Interviewer: The target is a peptidoglycan-binding protein from Gammaproteobacteria, possibly just one domain of it, and the binder is a nanobody, numbered sequentially along its chain.

Target: MEGLIIDVPRGVTQIGALDVVTLNRGRRDGLLEGNVLAVIKTGETVRDRQTGEPLKIPDEAAGWLMVFRSYDRLSYGLVLKATRSLAVLDKVRNP

Starting nanobody: QVQLVESGGGLVQAGGSLRLSCAASGFTSDDLTTAWYRQAPGKEREWVAAIDGSSGATRYADSVKGRFTISRDNAKNTVYLQMNSLKPEDTAVYYCNVVDIIDVYEVYQYWGQGTQVTVSA

Structure prediction before any mutation:
């Protein structure tokens, strides 16, 4: 399962433990209350100037969250831990 | 070996109080997030409350706000759920849950066996 954060708390400098985020995946995608997801910052693909070869910058974990309410096509997650800023359009997937 | 043991459930009249305990053993970290869930007969499991082991932050489901309080005793490695002003709709098996995050793809989730709470009208 792969999805995105589509809403985060307003007016905070950094999202931390037990803040709530909204995901664009839900029951139809197999997400149930208690499920844990990793939040991933996707690395860009850049081009090596010497070889012309595309190089993928690695993805990095930014945090983990636990789904506490799941609807058909969206869900709410509690942040368990954040090691980087969490933001709208960050990818979520099974750990 | 990791274990979570819930206790403190029972039969109580509406308006009454109970305190649930979740005793944890076998964990090496003391900054784990602990949550309470409940499941009534014929219903899906629902989240009730959570406490962050690092910051001490707490959060509650809307249905229990103002009535339930989650707390932690680090010396006993035990998380409590104080349930006040109990209602018949609080009747359920209550489970504690701990998530242990080791690495991006090394995440372990543990559940206790559950403790029954029954609230009579």
């Amino acid at each position: 399962m792969e999805g995105l954060i589509i809403d985060v708390p307003r007016g905070v400098t950094q999202i931390g433990a037990l803040d709530v985020v909204t995901l664009n995946r839900g029951r139809r995608d197999g997400l149930l209350e208690g499920n844990v997801l990793a939040v991933i910052k996707t690395g860009e693909t850049v081009r090596d100037r010497q070889t012309g070869e595309p190089l993928k910058i690695p993805d990095e974990a930014a945090g983990w969250l636990m789904v506490f309410r799941s609807y058909d096509r969206l869900s709410y997650g509690l942040v368990l831990k954040a090691t980087r800023s969490l933001a709208v359009l960050d990818k979520v997937r099974n750990p | 070996q990791v274990q979570l043991v819930e206790s403190g459930g029972g039969l109580v009249q509406a308006g009454g109080s109970l305190r649930l305990s979740c005793a944890a053993s076998g964990f090496t970290s003391d900054d784990l997030t602990t949550a309470w869930y409940r499941q009534a007969p014929g219903k899906e499991r629902e989240w009730v409350a959570a406490i962050d082991g690092s910051s001490g932050a707490t959060r509650y489901a809307d249905s229990v706000k103002g009535r339930f309080t989650i707390s932690r005793d680090n010396a006993k490695n035990t998380v409590y759920l104080q349930m006040n002003s109990l209602k018949p709709e609080d009747t359920a098996v209550y489970y504690c849950n701990v998530v242990d995050i080791i690495d991006v793809y090394e995440v372990y989730q543990y559940w206790g066996q559950g403790t029954q709470v029954t609230v009579s009208a």

What is the site like?

Designer: It is mostly strands, with a hydrophobic surface that includes the target's Leu18, Val20, Val36, Met66, Phe68, Leu78 and Leu80. The nanobody meets it with its three CDR loops and with framework residues such as Tyr37 and Trp47. All structures and binding effects here are computed rather than measured.

Interviewer: The first trial changes threonine 33 to isoleucine. Is the predicted effect on affinity enhancing, neutral or detrimental?

Designer: Neutral. Thr33, in CDR1, rests on the target's Leu80, and isoleucine also reaches Leu18. A hydrocarbon suits those leucines, but the added contact brings no clear benefit, so the starting sequence remains the working design.

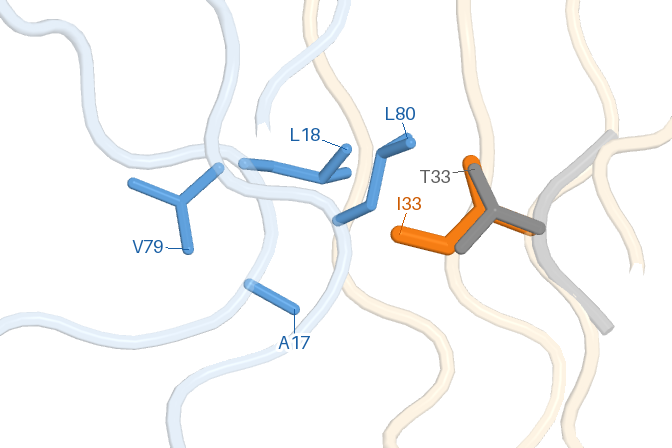
Threonine 33 to isoleucine near the target's Leu18 and Leu80, with the old side chain gray, the new one orange and target residues blue. The close-ups each come from a single predicted structure, whose polar contacts are dashed; some don't hold up in repeat predictions, and the text doesn't count them.

Interviewer: Gain, loss or no change from serine 55 to methionine with aspartate 103 to tryptophan?

Designer: A predicted loss. Ser55 in CDR2 grazes the target's Ala17, while methionine finds no stable partner. Position 103 in CDR3 only brushes the target's Trp64 either way. Both mutations seem to add greasy bulk without burying it, though their effects can't be separated.

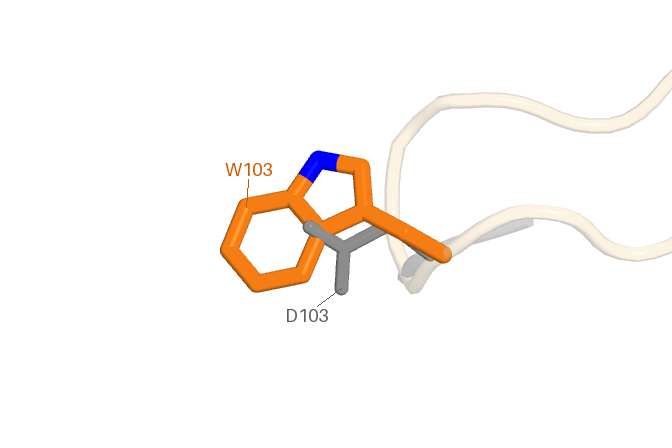
Aspartate 103 to tryptophan, with no target residue close enough to draw.

Interviewer: True or false: valine 104 to isoleucine with tyrosine 105 to isoleucine would boost affinity.

Designer: False; predicted affinity stays level. In CDR3, Ile104 keeps the target's Ala61 and adds Ile40, but loses a backbone hydrogen bond to Trp64. Ile105 gives up the tyrosine's hydrogen bond to the target's Arg93 and hardly reaches Pro95. The changes may offset each other, and neither is kept.

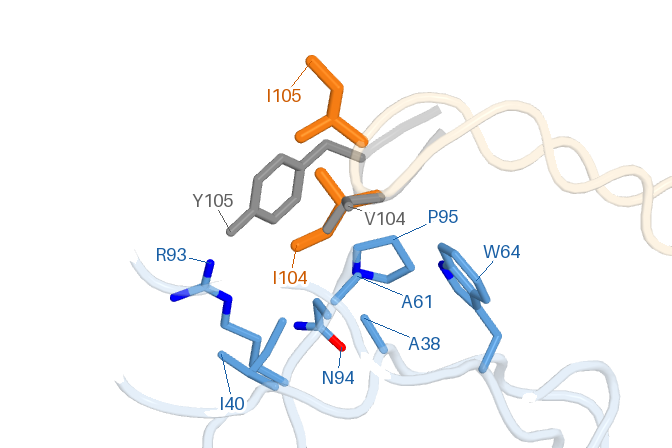
Valine 104 and tyrosine 105 to isoleucine, near the target's Ile40, Ala61, Trp64, Arg93 and Pro95.

Interviewer: Would arginine 59 to isoleucine with isoleucine 101 to glutamine make the binder better?

Designer: Probably not; it looks far worse, with no reliable bound structure predicted. Arg59 in CDR2 hydrogen-bonds to the backbone of the target's Leu18 and lies against Leu18, Val20 and Leu78. Ile101 in CDR3 covers the target's Trp64 and Leu80. Shortening the first or making the second polar could each be responsible.

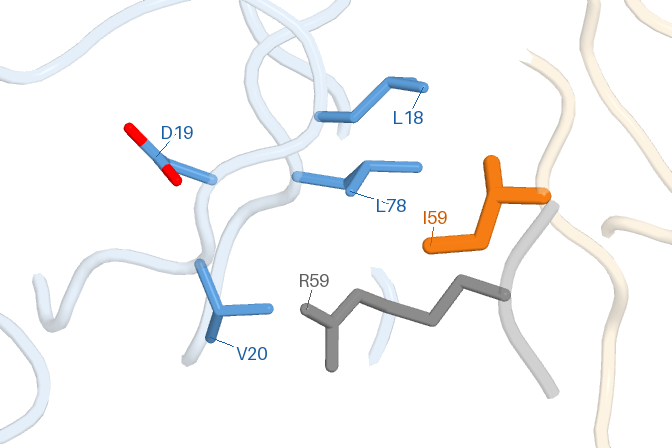
Arginine 59 to isoleucine near the target's Leu18, Val20 and Leu78.

Interviewer: Could threonine 33 to valine with alanine 57 to leucine give a tighter hold?

Designer: Yes, the modelled hold is tighter, and this becomes the working design. Valine swaps threonine's hydroxyl for a methyl and touches the target's Leu18 as well as Leu80. Leu57 in CDR2, like the alanine, only skims the target's Ala17 and Leu18. Isoleucine made the same contacts at 33 without a gain, so I can't credit valine alone.

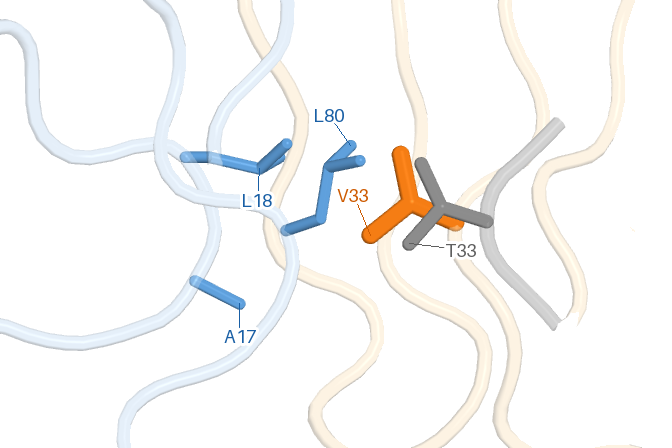
Threonine 33 to valine near the target's Ala17, Leu18 and Leu80.

Interviewer: Is arginine 59 to aspartate harmful or helpful?

Designer: Very harmful in the prediction, which gives no dependable pose. Arginine bonds to the backbone of the target's Leu18 and reaches Val20. A short, negative side chain can presumably neither donate that hydrogen bond nor cover the hydrophobic surface.

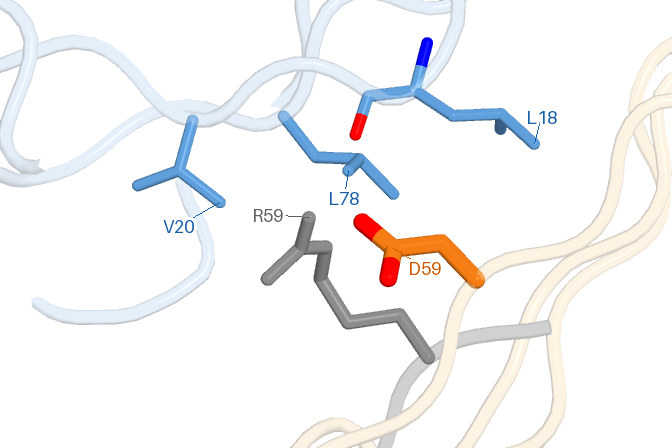
Arginine 59 to aspartate near the target's Leu18, Val20 and Leu78.

Interviewer: How would you classify glutamine 109 to isoleucine: enhancing, neutral or detrimental?

Designer: Strongly detrimental to predicted affinity. Gln109 in CDR3 hydrogen-bonds to the backbone of the target's Gly34. Isoleucine leans on Val36 instead, and the binder's Tyr37 slips off the target's Glu33 and Gly34. The amide probably anchors this edge in a way hydrocarbon can't.

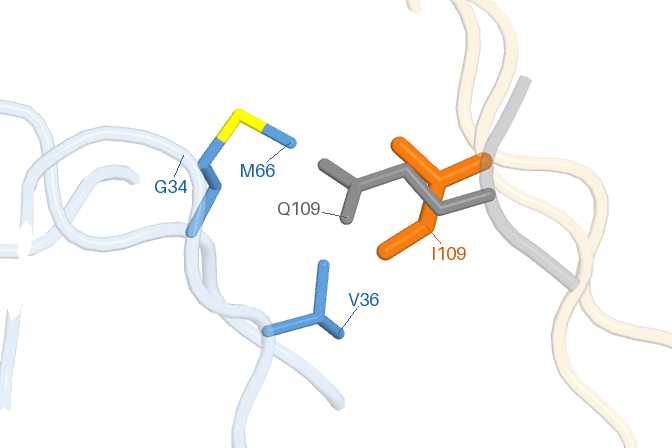
Glutamine 109 to isoleucine near the target's Gly34, Val36 and Met66.

Interviewer: Is arginine 59 to serine a gain, a loss or no change?

Designer: A large predicted loss. Serine still bonds to the backbone of the target's Leu18 and touches that residue, but misses Val20. New polar contacts with the target's Lys81 don't compensate, and the binder's Tyr37 again leaves Glu33 and Gly34. I infer that arginine's length matters beyond its hydrogen bond.

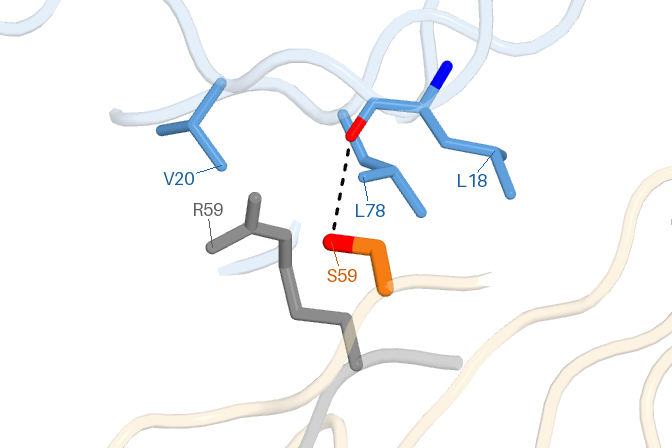
Arginine 59 to serine near the target's Leu18, Val20 and Leu78.

Interviewer: True or false: aspartate 100 to glutamate would raise affinity.

Designer: True, predicted affinity goes up, and the mutation joins the working design. Neither side chain at this CDR3 position holds a steady target contact, so the effect may be indirect. The binder's Asp31 gains a salt bridge to the target's Lys81 and Ile101 settles on Leu80, although some packing on Val36 and Pro95 is lost.

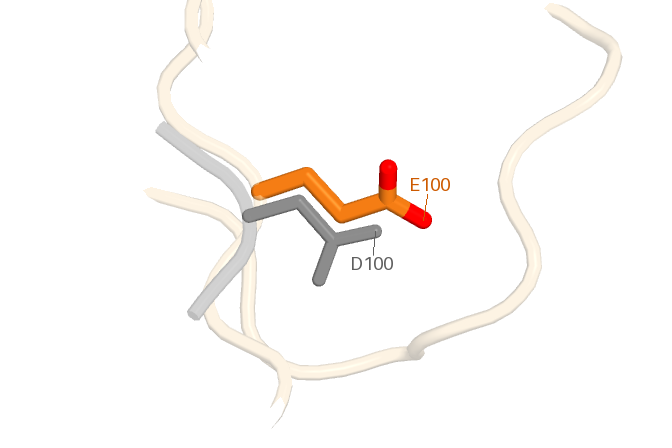
Aspartate 100 to glutamate, with no target residue near enough to show.

Interviewer: Would aspartate 31 to glutamine with glutamate 106 to leucine improve the binder?

Designer: Probably not; predicted binding looks unchanged. In CDR1, Gln31 replaces the salt bridge to the target's Lys81 with a hydrogen bond, so a neutral polar partner may suffice. Position 106 in CDR3 remains at the fringe of the target's Trp64. Neither mutation is carried forward.

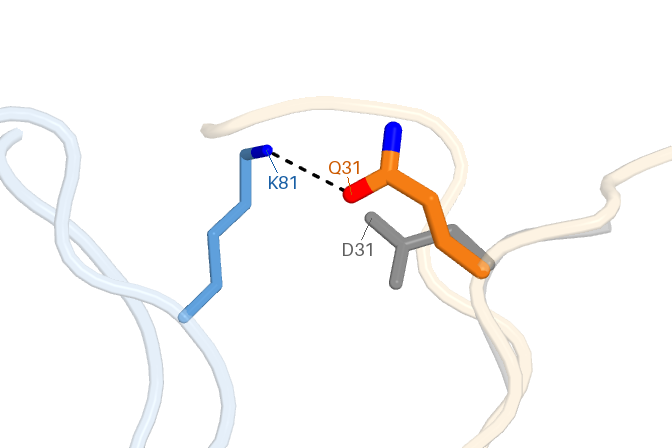
Aspartate 31 to glutamine near the target's Lys81.

Interviewer: Could tyrosine 105 to histidine tighten the hold?

Designer: No, the predicted hold is far looser, with no trustworthy pose. Tyr105 now lies against the target's Ala61, and a more polar ring may suit that spot poorly. Isoleucine was tolerated in an earlier pair of mutations, so hydrophobicity may matter more than having a ring.

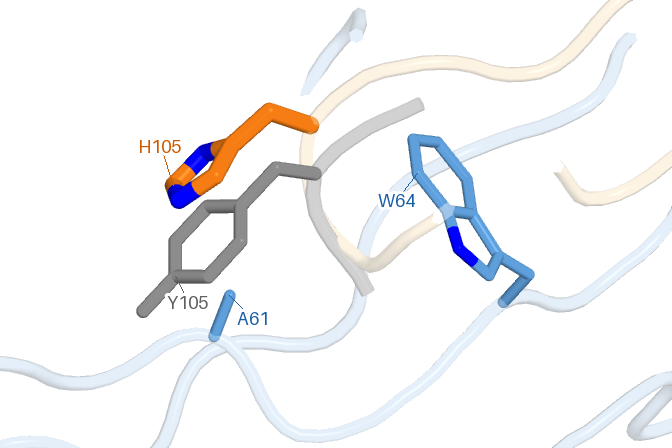
Tyrosine 105 to histidine near the target's Ala61 and Trp64.

Interviewer: Is alanine 50 to isoleucine helpful or harmful?

Designer: Neither, going by the prediction. Ala50 in CDR2 touches the target's Leu18, and isoleucine extends to Leu78, while the binder's Asp52 loses Ala17. There seems to be room for a larger group but no reward, so alanine stays.

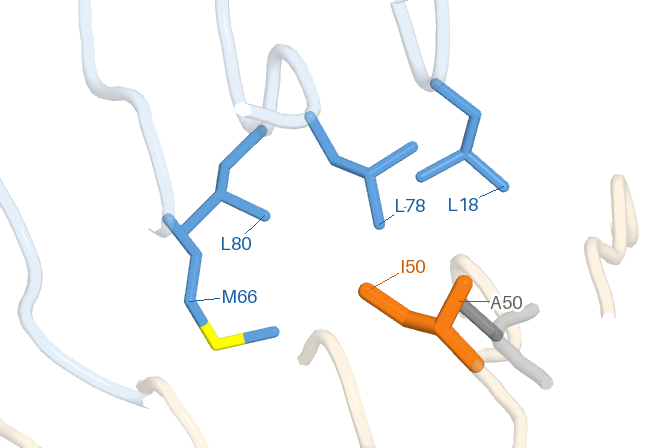
Alanine 50 to isoleucine near the target's Leu18, Met66, Leu78 and Leu80.

Interviewer: Enhancing, neutral or detrimental: arginine 59 to tyrosine with valine 104 to methionine?

Designer: Severely detrimental, as modelled, and no convincing complex emerges. The pair replaces Arg59, on the target's Leu18 and Val20, and Val104, now nestled against its Ala61, Lys81 and Thr83. The other arginine substitutions make position 59 a suspect, but methionine could contribute.

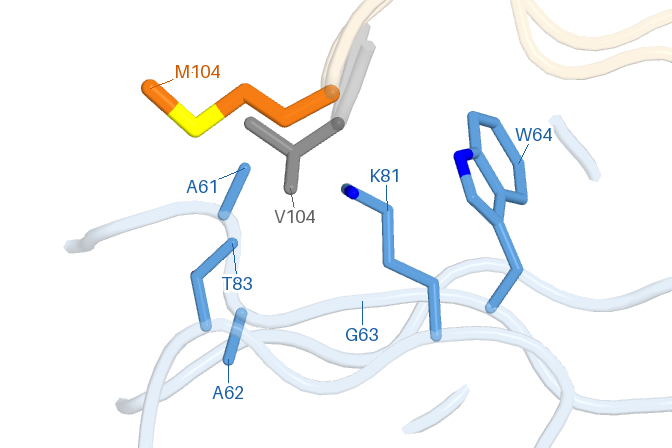
Valine 104 to methionine, with the variant laid onto the earlier design's pose, near the target's Ala61, Lys81 and Thr83.

Interviewer: Gain, loss or no change from valine 107 to alanine?

Designer: A predicted gain, and it enters the working design. Both side chains at this CDR3 position sit against the target's Trp64. The binder's Gln109 picks up the target's Val36, while some CDR2 packing on Ala17 and Leu18 goes. A smaller side chain may let the loop settle more comfortably.

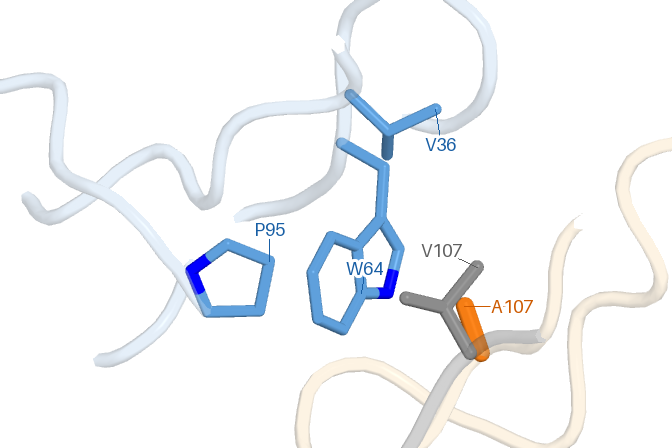
Valine 107 to alanine near the target's Val36, Trp64 and Pro95.

Interviewer: True or false: asparagine 97 to serine would strengthen binding.

Designer: False; predicted affinity goes down. Asn97, at the base of CDR3, just reaches the target's Met66, and serine loses that touch. The binder's Glu44 also stops packing against the target's Arg27. These small changes don't fully explain the drop.

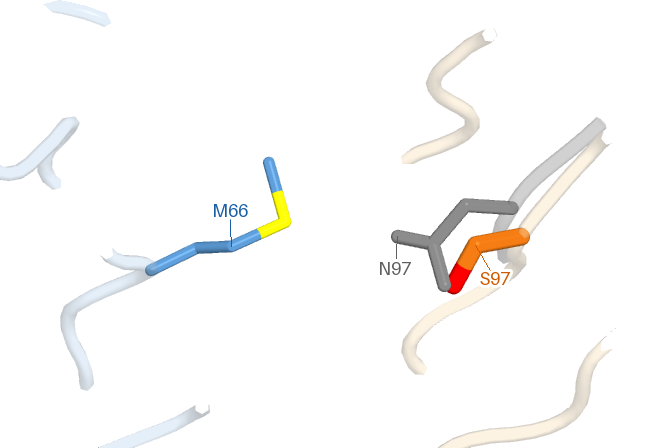
Asparagine 97 to serine near the target's Met66.

Interviewer: Would valine 99 to phenylalanine make a better binder?

Designer: Probably not; the prediction is worse. Val99 in CDR3 sits on the target's Leu80, and phenylalanine spreads onto Val36 and Met66 too. But the binder's Gln109 loses Val36, and its Glu44 loses packing on Arg27. The ring may be crowding its neighbors out.

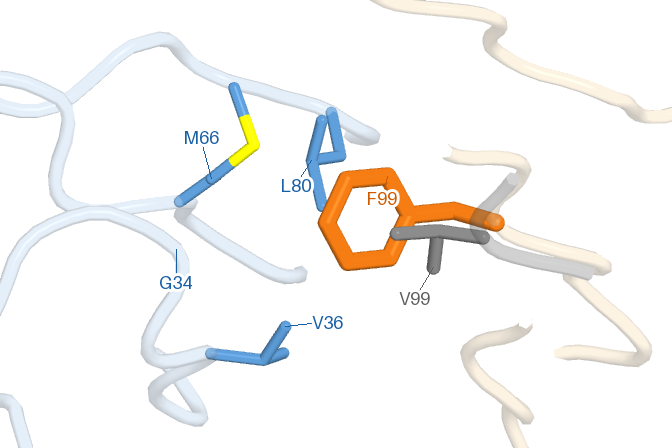
Valine 99 to phenylalanine near the target's Gly34, Val36, Met66 and Leu80.

Interviewer: Could leucine 57 to tryptophan give a firmer hold?

Designer: No, a much looser one is predicted. Both residues make only glancing contact with the target's Ala17 and Leu18, so the contacts don't account for it. Perhaps the large ring fits CDR2 poorly.

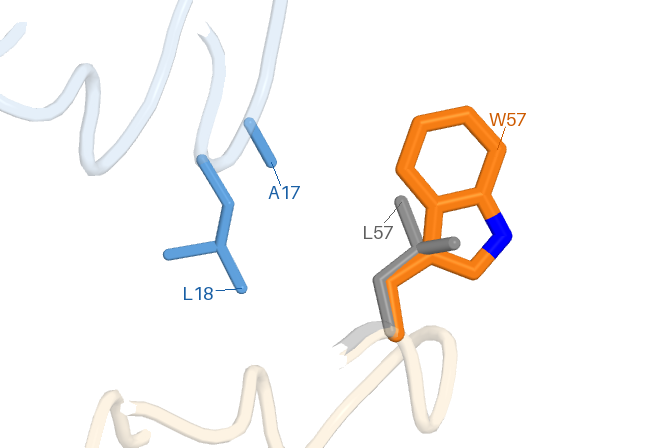
Leucine 57 to tryptophan near the target's Ala17 and Leu18.

Interviewer: Harmful or helpful: valine 33 to leucine?

Designer: Very harmful to predicted binding. Leucine keeps the target's Leu80 and adds Met66, but the pose shifts and the binder's Tyr37 loses its packing on the target's Glu33, Gly34 and Met66. Threonine, valine and isoleucine all branch next to the backbone and leucine doesn't, so shape may be the issue.

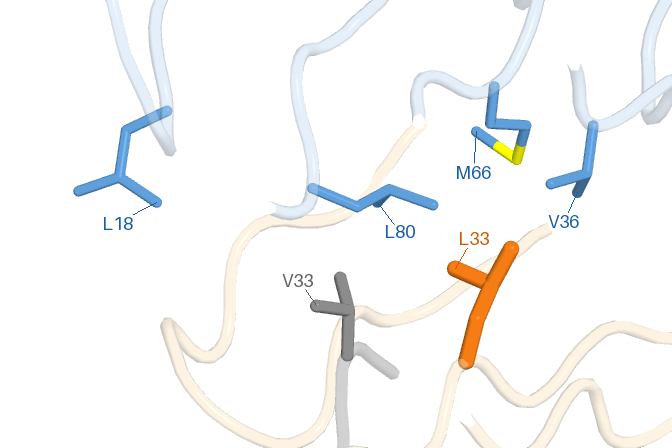
Valine 33 to leucine near the target's Leu18, Val36, Met66 and Leu80.

Interviewer: How do you classify aspartate 52 to leucine with alanine 107 to isoleucine?

Designer: As highly detrimental in the model. Asp52 in CDR2 rests on the target's Leu18, and Ala107 on its Trp64. The binder moves, and neither replacement keeps a steady contact. Extra bulk at 107 is a plausible cause, given that alanine beats valine, but this trial can't apportion blame.

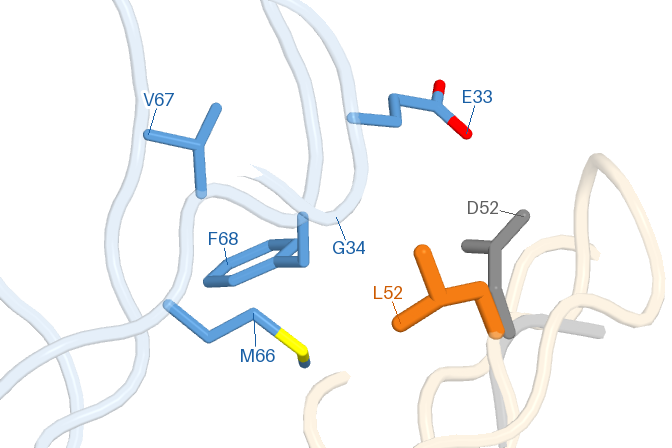
Aspartate 52 to leucine, with the old binder laid onto the new pose, near the target's Glu33, Gly34, Met66, Val67 and Phe68.

Interviewer: Which design comes out best overall?

Designer: The one carrying threonine 33 to valine, alanine 57 to leucine, aspartate 100 to glutamate and valine 107 to alanine. It is predicted to bind far better than the start, with a confidently modelled interface.

Final nanobody: QVQLVESGGGLVQAGGSLRLSCAASGFTSDDLVTAWYRQAPGKEREWVAAIDGSSGLTRYADSVKGRFTISRDNAKNTVYLQMNSLKPEDTAVYYCNVVEIIDVYEAYQYWGQGTQVTVSA

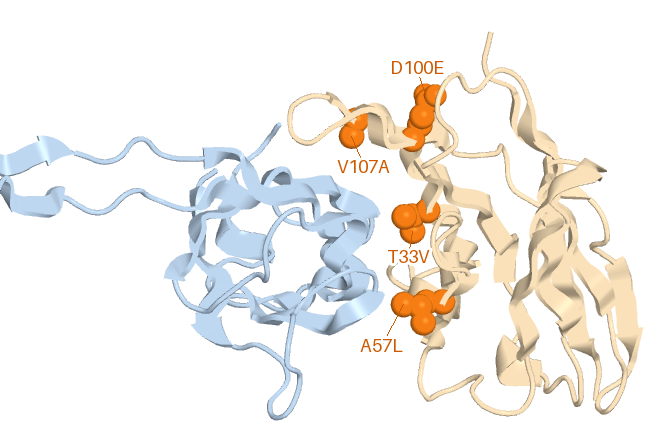
The whole final complex, with the target pale blue, the binder pale orange and side chains that differ from the start as orange spheres.

Interviewer: So what does this target want from a binder?

Designer: The predictions favor compact hydrophobic side chains at the center, with Val33, Val99 and Ile101 around the target's Leu80. The framework's Tyr37 covers the target's Gly34 and Met66, and Trp47 covers Phe68 and Leu78, though no trial alters either. In CDR3, they favor hydrophobic residues at 104 and 105 against the target's Ala61, and a small one at 107 beside Trp64.

Around that center, they favor the long Arg59 across the target's Leu18 and Val20, and Gln109 bonded to the backbone of Gly34. The binder's Glu44 pairs with the target's Arg27, and an acidic or polar residue at 31 meets Lys81. Glu100 and Asn97 are preferred despite little or no direct contact.

They disfavor replacing Arg59 or Gln109, and putting leucine at 33, histidine at 105 or large rings at 57 and 99. On this surface, extra hydrophobic contact alone often brings no predicted gain, and it can come at the expense of contacts the binder already makes.